User: I have an antibody Fv designed against the HIT domain of NitFhit, the nitrilase and fragile histidine triad fusion protein of Caenorhabditis elegans.

Target: GGLKFARFNIPADHIFYSTPHSFVFVNLKPVTDGHVLVSPKRVVPRLTDLTDAETADLFIVAKKVQAMLEKHHNVTSTTICVQDGKDAGQTVPHVHIHILPRRAGDFGD

Starting design: VH: EVQLVQSGAEVKKPGSSVKVSCKASGYTGTDSFVHWVRQAPGQGLEWIGEILVKYDWTNYNQKFKDRATLTVDKSTSTAYMELSSLRSEDTAVYYCARMKLDDDEDTPIDIWGQGTLVTVSS VL: DIQMTQSPSSVSASVGDRVTITCKASQGIGNDLAWYQQKPGKSPKLLIYAANKLASGVPSRFSDSGSGTDFTLTISSLQPEDFATYFCQQSAEDPITFGGGTKVEIK

Computed backbone of the complex, before any changes:
């Protein structure tokens, strides 16, 4: 089955990696080609509400996914960011890391 | 058994504001959204926005973001919707409704308040 | 915004009839669809969620079929208490949107 991203259902065929604490899924509105999200399985809005185990797993998964996406998209740069809190631009109340493979001239889509 | 009980009907003049209350009983639902939905006479349902109670996290339909304010008083288990700069087209029945937040299960909007008629007229 | 188009806008039927109501989303919504019943002067009541799950206490004569963009609510044998307006609702994307409603009138 799928997993929850706040109140949103992420179908199983959009999830391409998971661990006991985290899952990785395709962003429905990507900023760049290959834009993915990494979230904890527990629905919690703020990064500071994660346990240490959840935090460690989340960022280890992000590192692994970055490496895979750079190889897949043949790029050598990645933007990794967390918008934590509404004033930082967080629109979904569930911790998520944006992973965006980058190449020269790609911003704008 | 969970119930949402809303404040009574209101008659307002254009340009004023209204604040509708929604008191929850029978649950301690800090892991819930409270949604606000309105229904104008002879029209369908229109989503205004939501508040995630535990975190005071609000999210609004863009149509209402400049005029609607959603709040919650956790000590009284009461959610509020305030709509400012009222116009005649804001005449509607306003509903609060509960959606549980769950990590695993599908969680619909399942419990609705009885509705509050807000009439905006000169 | 995802537009939810219901048809028909109204239907007249007799007790015991099979009634079908369709709901079409302007883009794919997976199974993130719910159906509500609303009687005059009352708030909506949840019938079906996640496209095919019957809400607690709802009679088995109510069912849904479909996924993605096209959904059908079926009342297999209309009862006098089913005289109401029915709405579909998507929650796949903000804002949450509702169909325009289908009024079921008893002959």
């Amino acid at each position: 089955g799928g997993l929850k991203f706040a109140r949103f259902n992420i179908p199983a065929d959009h999830i391409f990696y998971s661990t006991p604490h985290s899952f990785v899924f395709v962003n429905l509105k990507p900023v760049t080609d290959g834009h993915v999200l990494v979230s904890p399985k527990r629905v919690v809005p703020r990064l500071t509400d994660l346990t240490d185990a959840e935090t460690a797993d989340l960022f280890i998964v992000a590192k692994k996914v970055q490496a895979m996406l750079e190889k897949h998209h043949n790029v050598t740069s990645t933007t990794i960011c967390v918008q934590d809190g509404k004033d930082a631009g967080q629109t979904v109340p569930h911790v998520h890391i944006h992973i965006l493979p980058r190449r020269a001239g790609d911003f704008g889509d | 058994e969970v119930q949402l009980v809303q404040s009574g009907a209101e008659v307002k003049k254009p340009g004023s504001s209204v604040k509708v209350s929604c008191k929850a009983s029978g649950y301690t639902g800090t892991d819930s959204f409270v949604h606000w939905v309105r229904q104008a006479p002879g029209q369908g349902l229109e989503w205004i926005g939501e508040i995630l109670v535990k975190y005071d996290w609000t999210n609004y339909n863009q149509k209402f973001k400049d005029r609607a304010t959603l709040t919650v008083d956790k000590s009284t288990s009461t959610a509020y919707m305030e709509l400012s700069s009222l116009r005649s087209e804001d005449t509607a029945v306003y509903y609060c409704a509960r959606m549980k937040l769950d990590d695993d299960e599908d969680t619909p909007i399942d419990i609705w308040g009885q509705g509050t008629l807000v009439t905006v007229s000169s | 915004d995802i537009q939810m188009t219901q048809s028909p806008s109204s239907v007249s039927a007799s007790v015991g009839d099979r009634v079908t109501i369709t709901c079409k989303a302007s883009q794919g919504i997976g199974n993130d669809l719910a159906w509500y019943q609303q009687k005059p002067g009352k708030s909506p009541k949840l019938l079906i969620y996640a496209a095919n799950k019957l809400a607690s206490g709802v009679p088995s004569r109510f069912s849904d079929s479909g996924s993605g963009t096209d959904f059908t609510l079926t009342i297999s044998s209309l009862q006098p208490e089913d005289f109401a307006t029915y709405f579909c609702q998507q929650s796949a994307e903000d804002p949450i949107t509702f169909g325009g409603g289908t009024k079921v009138e008893i002959k």

How does this design sit on the target?

Advisor: The structures and outcomes I describe are computed by a model, so they are plausible predictions that no measurement has checked. Numbering runs sequentially along each chain, and binder residues carry VH or VL.

Target R7 lies among VH F33, VH M99 and VL I96, forming salt bridges with VH E50 and VL D94. In CDR-H2, VH L52, Y55 and W57 cover target loops around P45, K86 and P93, while VH T58 hydrogen-bonds to that lysine. CDR-H3 reaches target K4, R42 and V43. VL D32 hydrogen-bonds to target N9, and VL E93 pairs with target K29.

Each step is compared with the parent sequence, meaning the best design so far.

User: How should VH L101W be ranked against the parent sequence?

Advisor: Level with it in predicted binding, so the parent stays. This CDR-H3 leucine rests against target V43, and tryptophan extends the contact to V44. The extra hydrophobic surface brings no evident benefit.

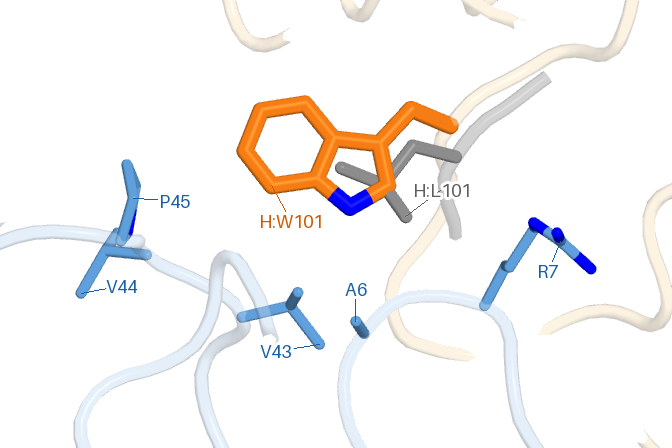
VH L101W near target A6, R7, V43, V44 and P45, with the old side chain gray, the new one orange and target residues blue. Dashes in these pictures mark polar contacts in a single prediction; some don't hold up in repeat predictions, and the text doesn't count them.

User: Does VH Y55W push affinity up or down?

Advisor: Down, in the prediction. Tyrosine lies against target P45, and the larger ring also reaches R46 and D49. However, VH D103 loses its hydrogen bond to the target V43 backbone, and VH E50 packs less closely with target R7. The bulk may shift the binder's seating, and tyrosine stays.

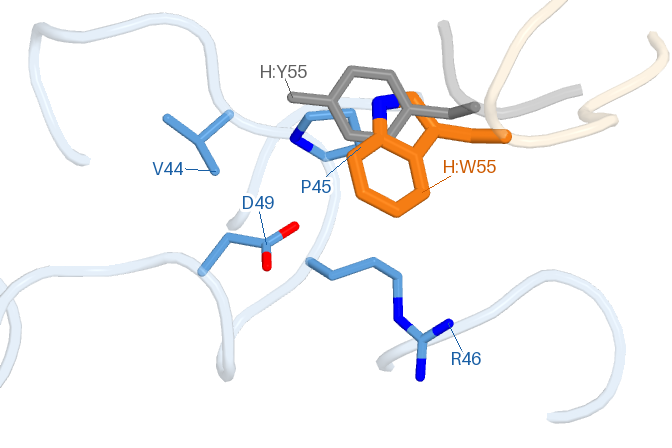
VH Y55W with target V44, P45, R46 and D49.

User: Is VL D94N an upgrade for binding?

Advisor: No, it is predicted to be a sideways move and is not kept. The CDR-L3 aspartate forms a salt bridge with target R7 and touches F8. Asparagine gives up both but hydrogen-bonds to R7, suggesting that a neutral polar group of the same size can serve.

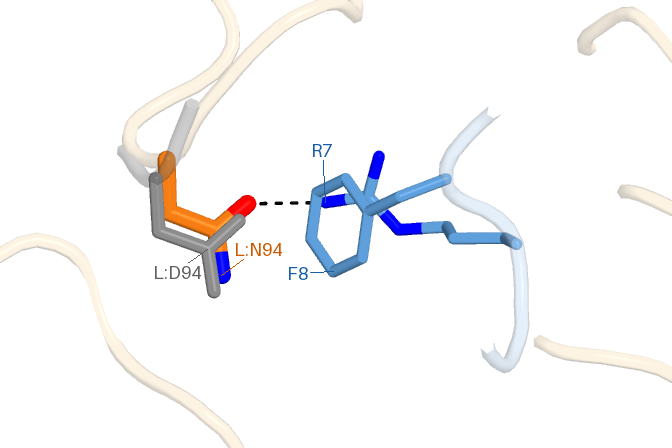
VL D94N with target R7 and F8.

User: Would VH W57L lose grip on the target?

Advisor: Yes, its grip is expected to loosen. Tryptophan spreads across target P45, G85, K86 and Q90 through P93, whereas leucine reaches only G85, K86 and P93. VH T58 also loses its backbone hydrogen bond to target K86. This surface seems to need a broad side chain, and tryptophan remains.

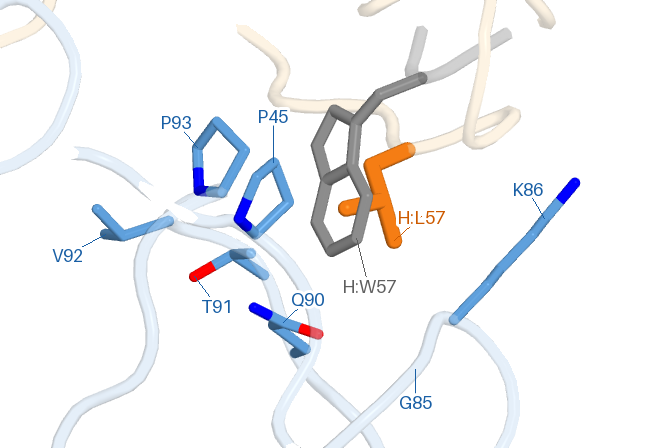
VH W57L with target P45, G85, K86 and Q90 through P93.

User: Where does VH E50D rank?

Advisor: About level with the parent sequence in the model, so glutamate stays. The shorter acid loses the salt bridge and packing with target R7. The VL S91 backbone picks up a hydrogen bond to that arginine, which may compensate.

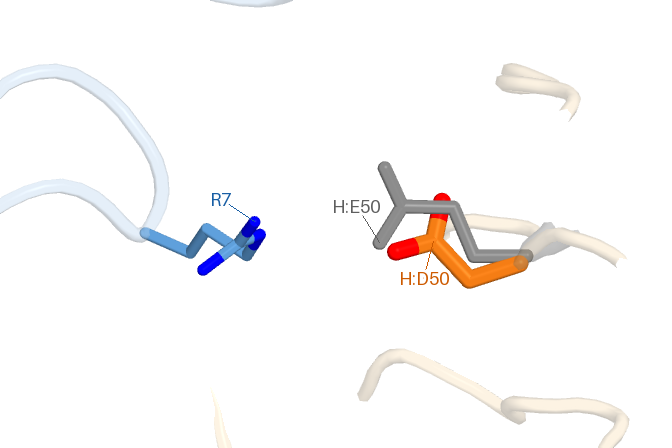
VH E50D with target R7.

User: Which way does VH L52S move affinity?

Advisor: Far down, by prediction. Leucine sits against target P93, while serine makes no lasting contact. Packing between VH F33 and target R7 also disappears, along with the VH T58 backbone bond to target K86. I infer that the leucine, which is retained, supports its neighbours as well as covering the proline.

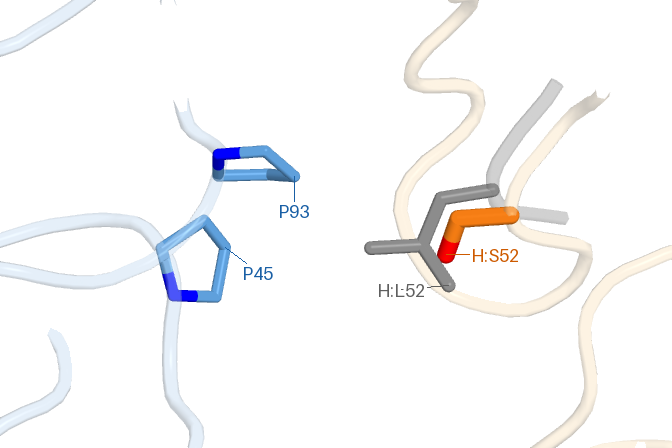
VH L52S with target P45 and P93.

User: Is VH E105V an upgrade over the parent sequence?

Advisor: No, it is a predicted downgrade and is dropped. The glutamate's backbone hydrogen-bonds to target K4, which valine only grazes. Since the bond comes from the main chain, branched valine may alter the shape of CDR-H3. Losing negative charge near a lysine could also matter.

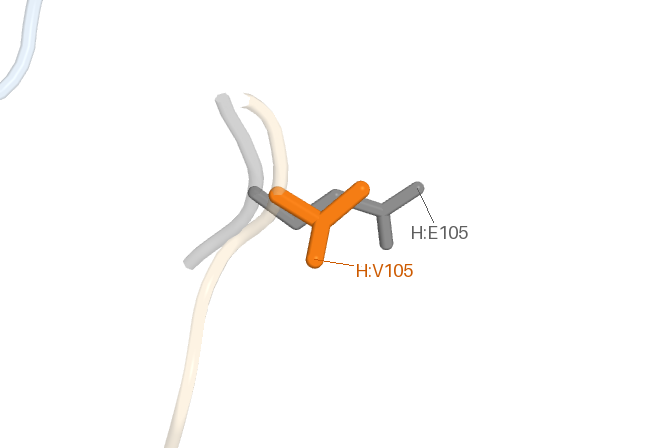
VH E105V, with no target residue near enough to be drawn.

User: If VH F33Y were made, would it lose grip?

Advisor: No, its modelled grip tightens, and this variant becomes the parent sequence. Both rings lie against target R7 from CDR-H1. The added hydroxyl may suit the polar surroundings, but no new hydrogen bond appears, so the contacts leave the gain unexplained.

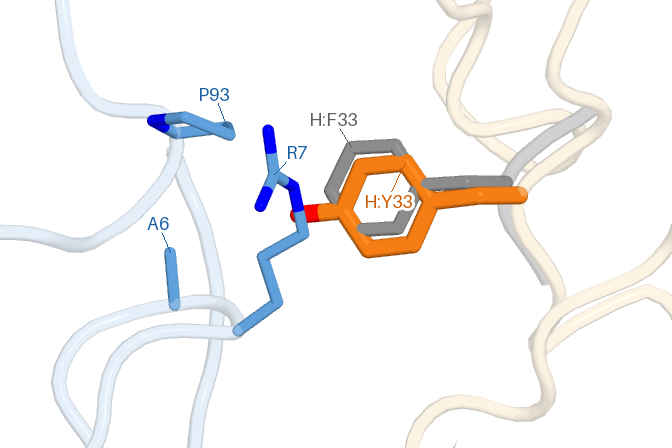
VH F33Y with target A6, R7 and P93.

User: How does VL D94E rank against that new parent?

Advisor: Below it in predicted binding, so aspartate stays. Glutamate still touches target F8 but loses the salt bridge to R7. Given that asparagine is tolerated, length seems more important than charge here: both shorter side chains bond to the arginine.

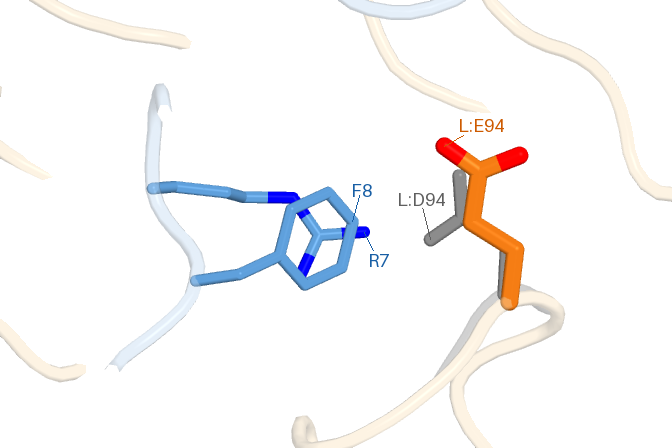
VL D94E with target R7 and F8.

User: Does VH D103E raise or lower affinity?

Advisor: Neither, the model suggests, and the parent is unchanged. Both acids hydrogen-bond from CDR-H3 to the target V43 backbone. Glutamate adds packing against target R42 and V43, so there appears to be room for its length but little reward.

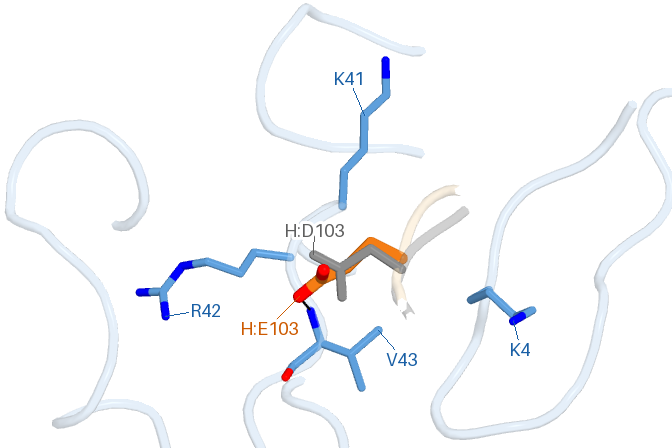
VH D103E with target K4, K41, R42 and V43.

User: Does VH W57Y count as an upgrade?

Advisor: No, it is computed to be a downgrade. Tyrosine keeps much of the footprint and adds hydrogen bonds to the backbone of target Q90, T91 and V92. Yet, like leucine, it loses target P45, and the VH T58 backbone bond to target K86 goes too. Tryptophan stays, its breadth apparently worth more than those new bonds.

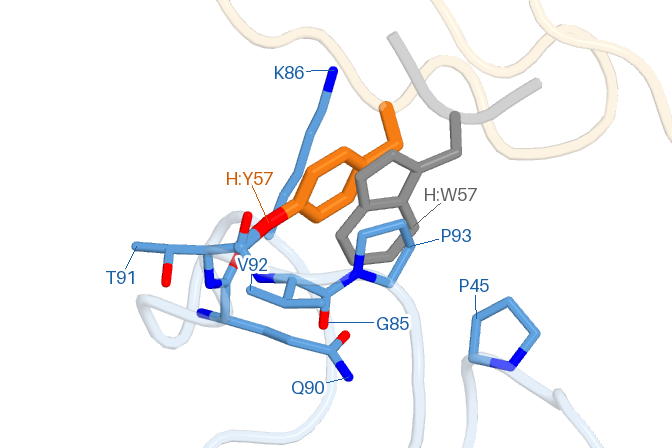
VH W57Y with target P45, G85, K86 and Q90 through P93.

User: Would VH D102H loosen the binder's grip?

Advisor: No, the predicted grip stays the same, and the replacement is not kept. In the current parent, this CDR-H3 aspartate hydrogen-bonds to target K4 through its backbone. Histidine hardly meets the lysine, which suggests this particular bond is dispensable.

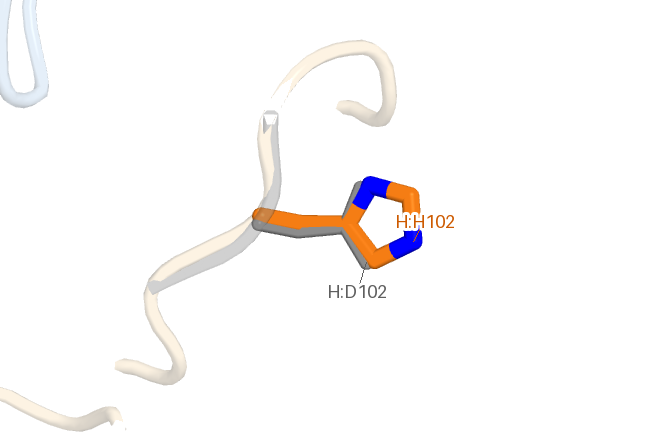
VH D102H, with no target residue near enough to be drawn.

User: How should VH H35Y be ranked?

Advisor: Far below the parent sequence in the prediction, so histidine remains. Either residue at this CDR-H1 position only brushes target R7, so direct contact does not explain the drop. With tyrosine, VH M99 comes away from target R7 and VH L101 from target V43. The larger ring may crowd the binder's interior and displace CDR-H3.

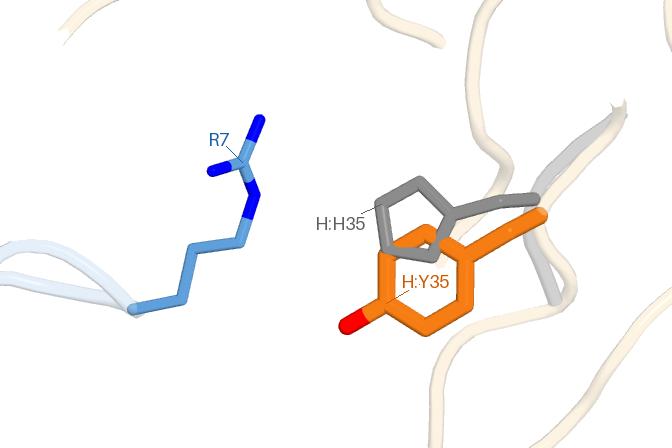
VH H35Y with target R7.

User: Does VL I96E send affinity up or down?

Advisor: Down, according to the model. The CDR-L3 isoleucine flanks target R7, and glutamate keeps that contact while adding a salt bridge. Elsewhere, VH W57 loses target V92 and VH L101 loses target V43. With VH E50 and VL D94 already pairing with the arginine, burying another acid may cost more than it returns. Isoleucine stays.

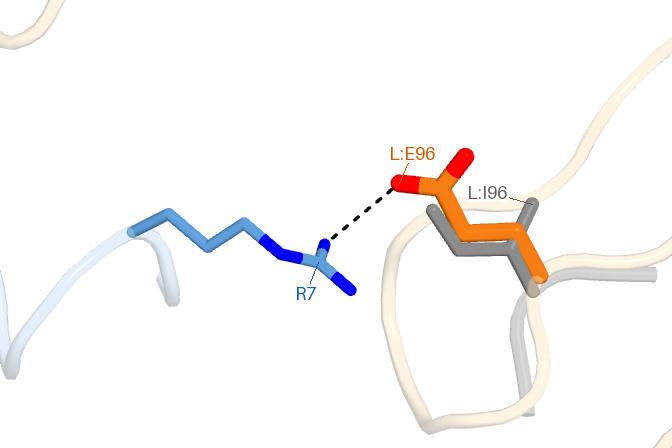
VL I96E with target R7.

User: Is VL A92Y an upgrade for binding?

Advisor: No, it is a sideways move in the prediction and is left out. This CDR-L3 alanine is at the fringe of target F8. Even tyrosine only skims target F8 and L28, so the ring seems to find little to hold.

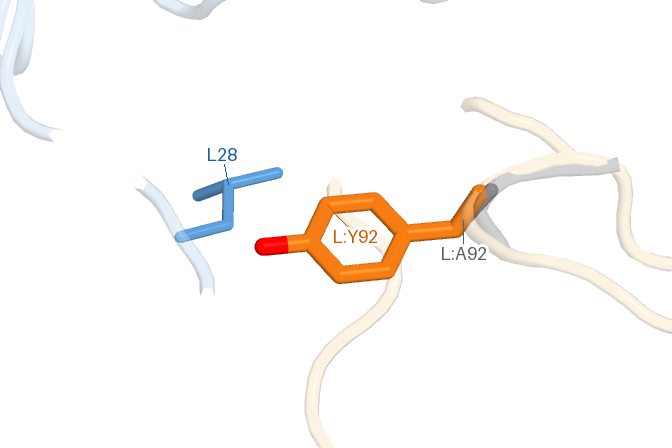
VL A92Y with target L28.

User: Would VH L101N lose grip on the target?

Advisor: No, its grip is predicted to tighten slightly, and it joins VH F33Y in the parent sequence. Asparagine largely gives up leucine's contact with target V43, while VH D103 settles against that valine. As tryptophan makes no difference here, hydrophobic bulk seems unnecessary, and a small polar residue may let the loop sit a little better.

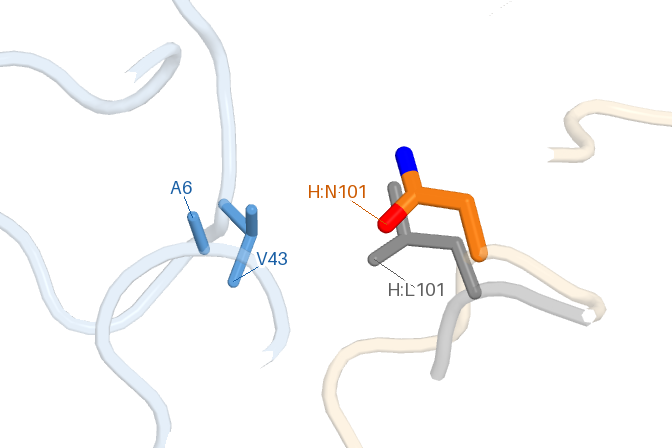
VH L101N with target A6 and V43.

User: Where does VH T58D stand against that parent?

Advisor: Above it in predicted binding, so it is carried forward. The backbone hydrogen bond from this CDR-H2 position to target K86 persists, while threonine's side-chain hydrogen bond becomes a salt bridge. With no other contact changing, charge pairing with the lysine is the likely reason.

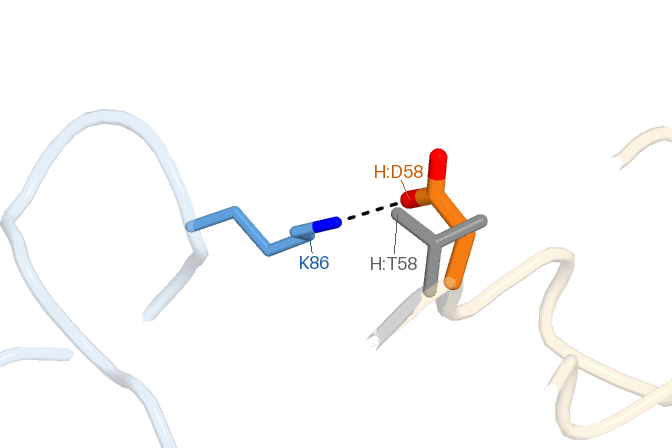
VH T58D with target K86.

User: Does VH N59S push affinity either way?

Advisor: In neither direction, it seems from the model, so asparagine stays. It makes only glancing contact with target R7, and serine does likewise with target T91. Neither side chain appears to contribute much from this part of CDR-H2.

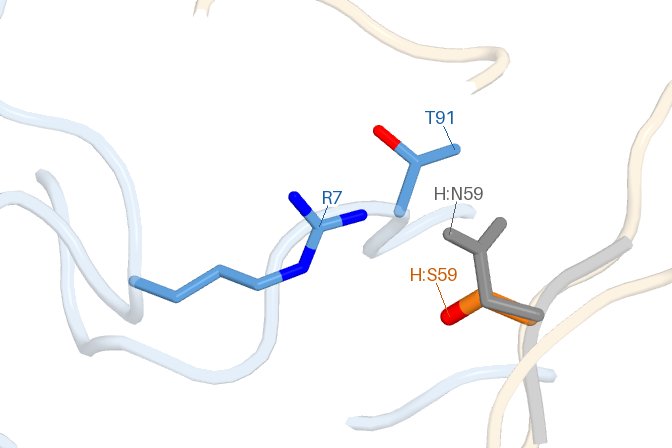
VH N59S with target R7 and T91.

User: Is VH D103N an upgrade over the parent sequence?

Advisor: No, the prediction is a sideways move, and aspartate is retained. Both residues rest against target V43. Together with the glutamate result, this suggests that neither charge nor exact length is critical here, despite the basic target residues nearby.

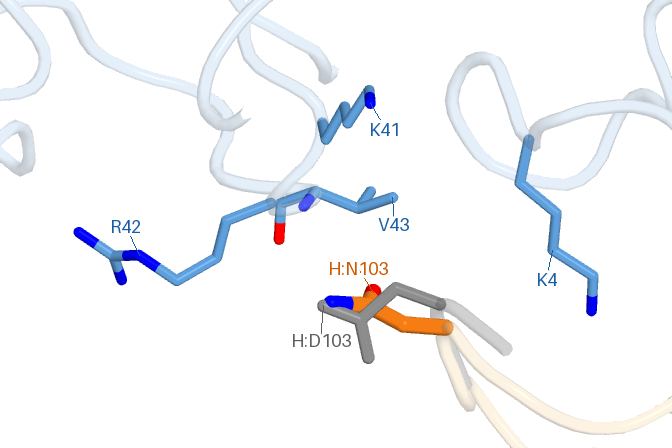
VH D103N with target K4, K41, R42 and V43.

User: Which design comes out best overall?

Advisor: The one carrying VH F33Y/T58D/L101N, with VL unchanged. It is predicted to bind far better than the starting design, and its interface is modelled with confidence.

Final design: VH: EVQLVQSGAEVKKPGSSVKVSCKASGYTGTDSYVHWVRQAPGQGLEWIGEILVKYDWDNYNQKFKDRATLTVDKSTSTAYMELSSLRSEDTAVYYCARMKNDDDEDTPIDIWGQGTLVTVSS VL: DIQMTQSPSSVSASVGDRVTITCKASQGIGNDLAWYQQKPGKSPKLLIYAANKLASGVPSRFSDSGSGTDFTLTISSLQPEDFATYFCQQSAEDPITFGGGTKVEIK

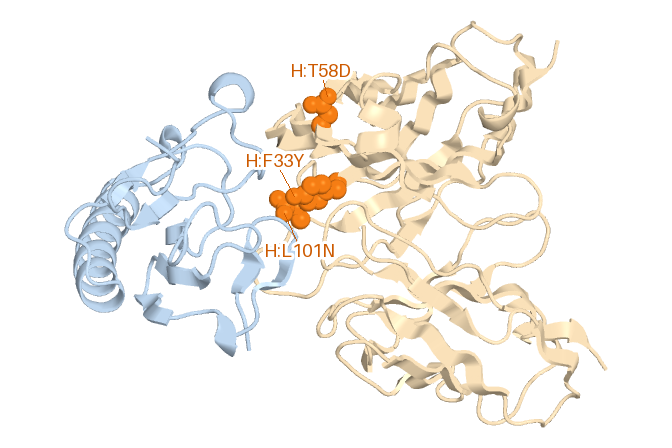
The whole final complex, with the target pale blue, the binder pale orange and the side chains of VH F33Y/T58D/L101N as orange spheres.

User: What does this target want from a binder?

Advisor: The predictions favor enclosing target R7 with a mix of packing and polar groups. Tyrosine is preferred to phenylalanine at VH 33, alongside VH M99 and hydrophobic VL I96. VL 94 does well with a short polar residue, aspartate or asparagine, and either acid serves at VH 50.

Over target P45 and Q90 through P93, they favor hydrophobic VH L52, the broad ring of VH W57 and tyrosine at VH 55, with aspartate at VH 58 to pair with target K86. In CDR-H3, they favor keeping VH E105 by target K4 and, slightly, asparagine at VH 101. VH 59, VH 102, VH 103 and VL 92 tolerate the replacements tried.

The largest predicted penalties come from serine at VH 52 and tyrosine at VH 35. The model also disfavors a smaller side chain at VH 57, tryptophan at VH 55, valine at VH 105, and glutamate at VL 94 or VL 96. An added hydrogen bond or salt bridge can accompany weaker predicted binding, so weigh each new contact against what the rest of the interface gives up.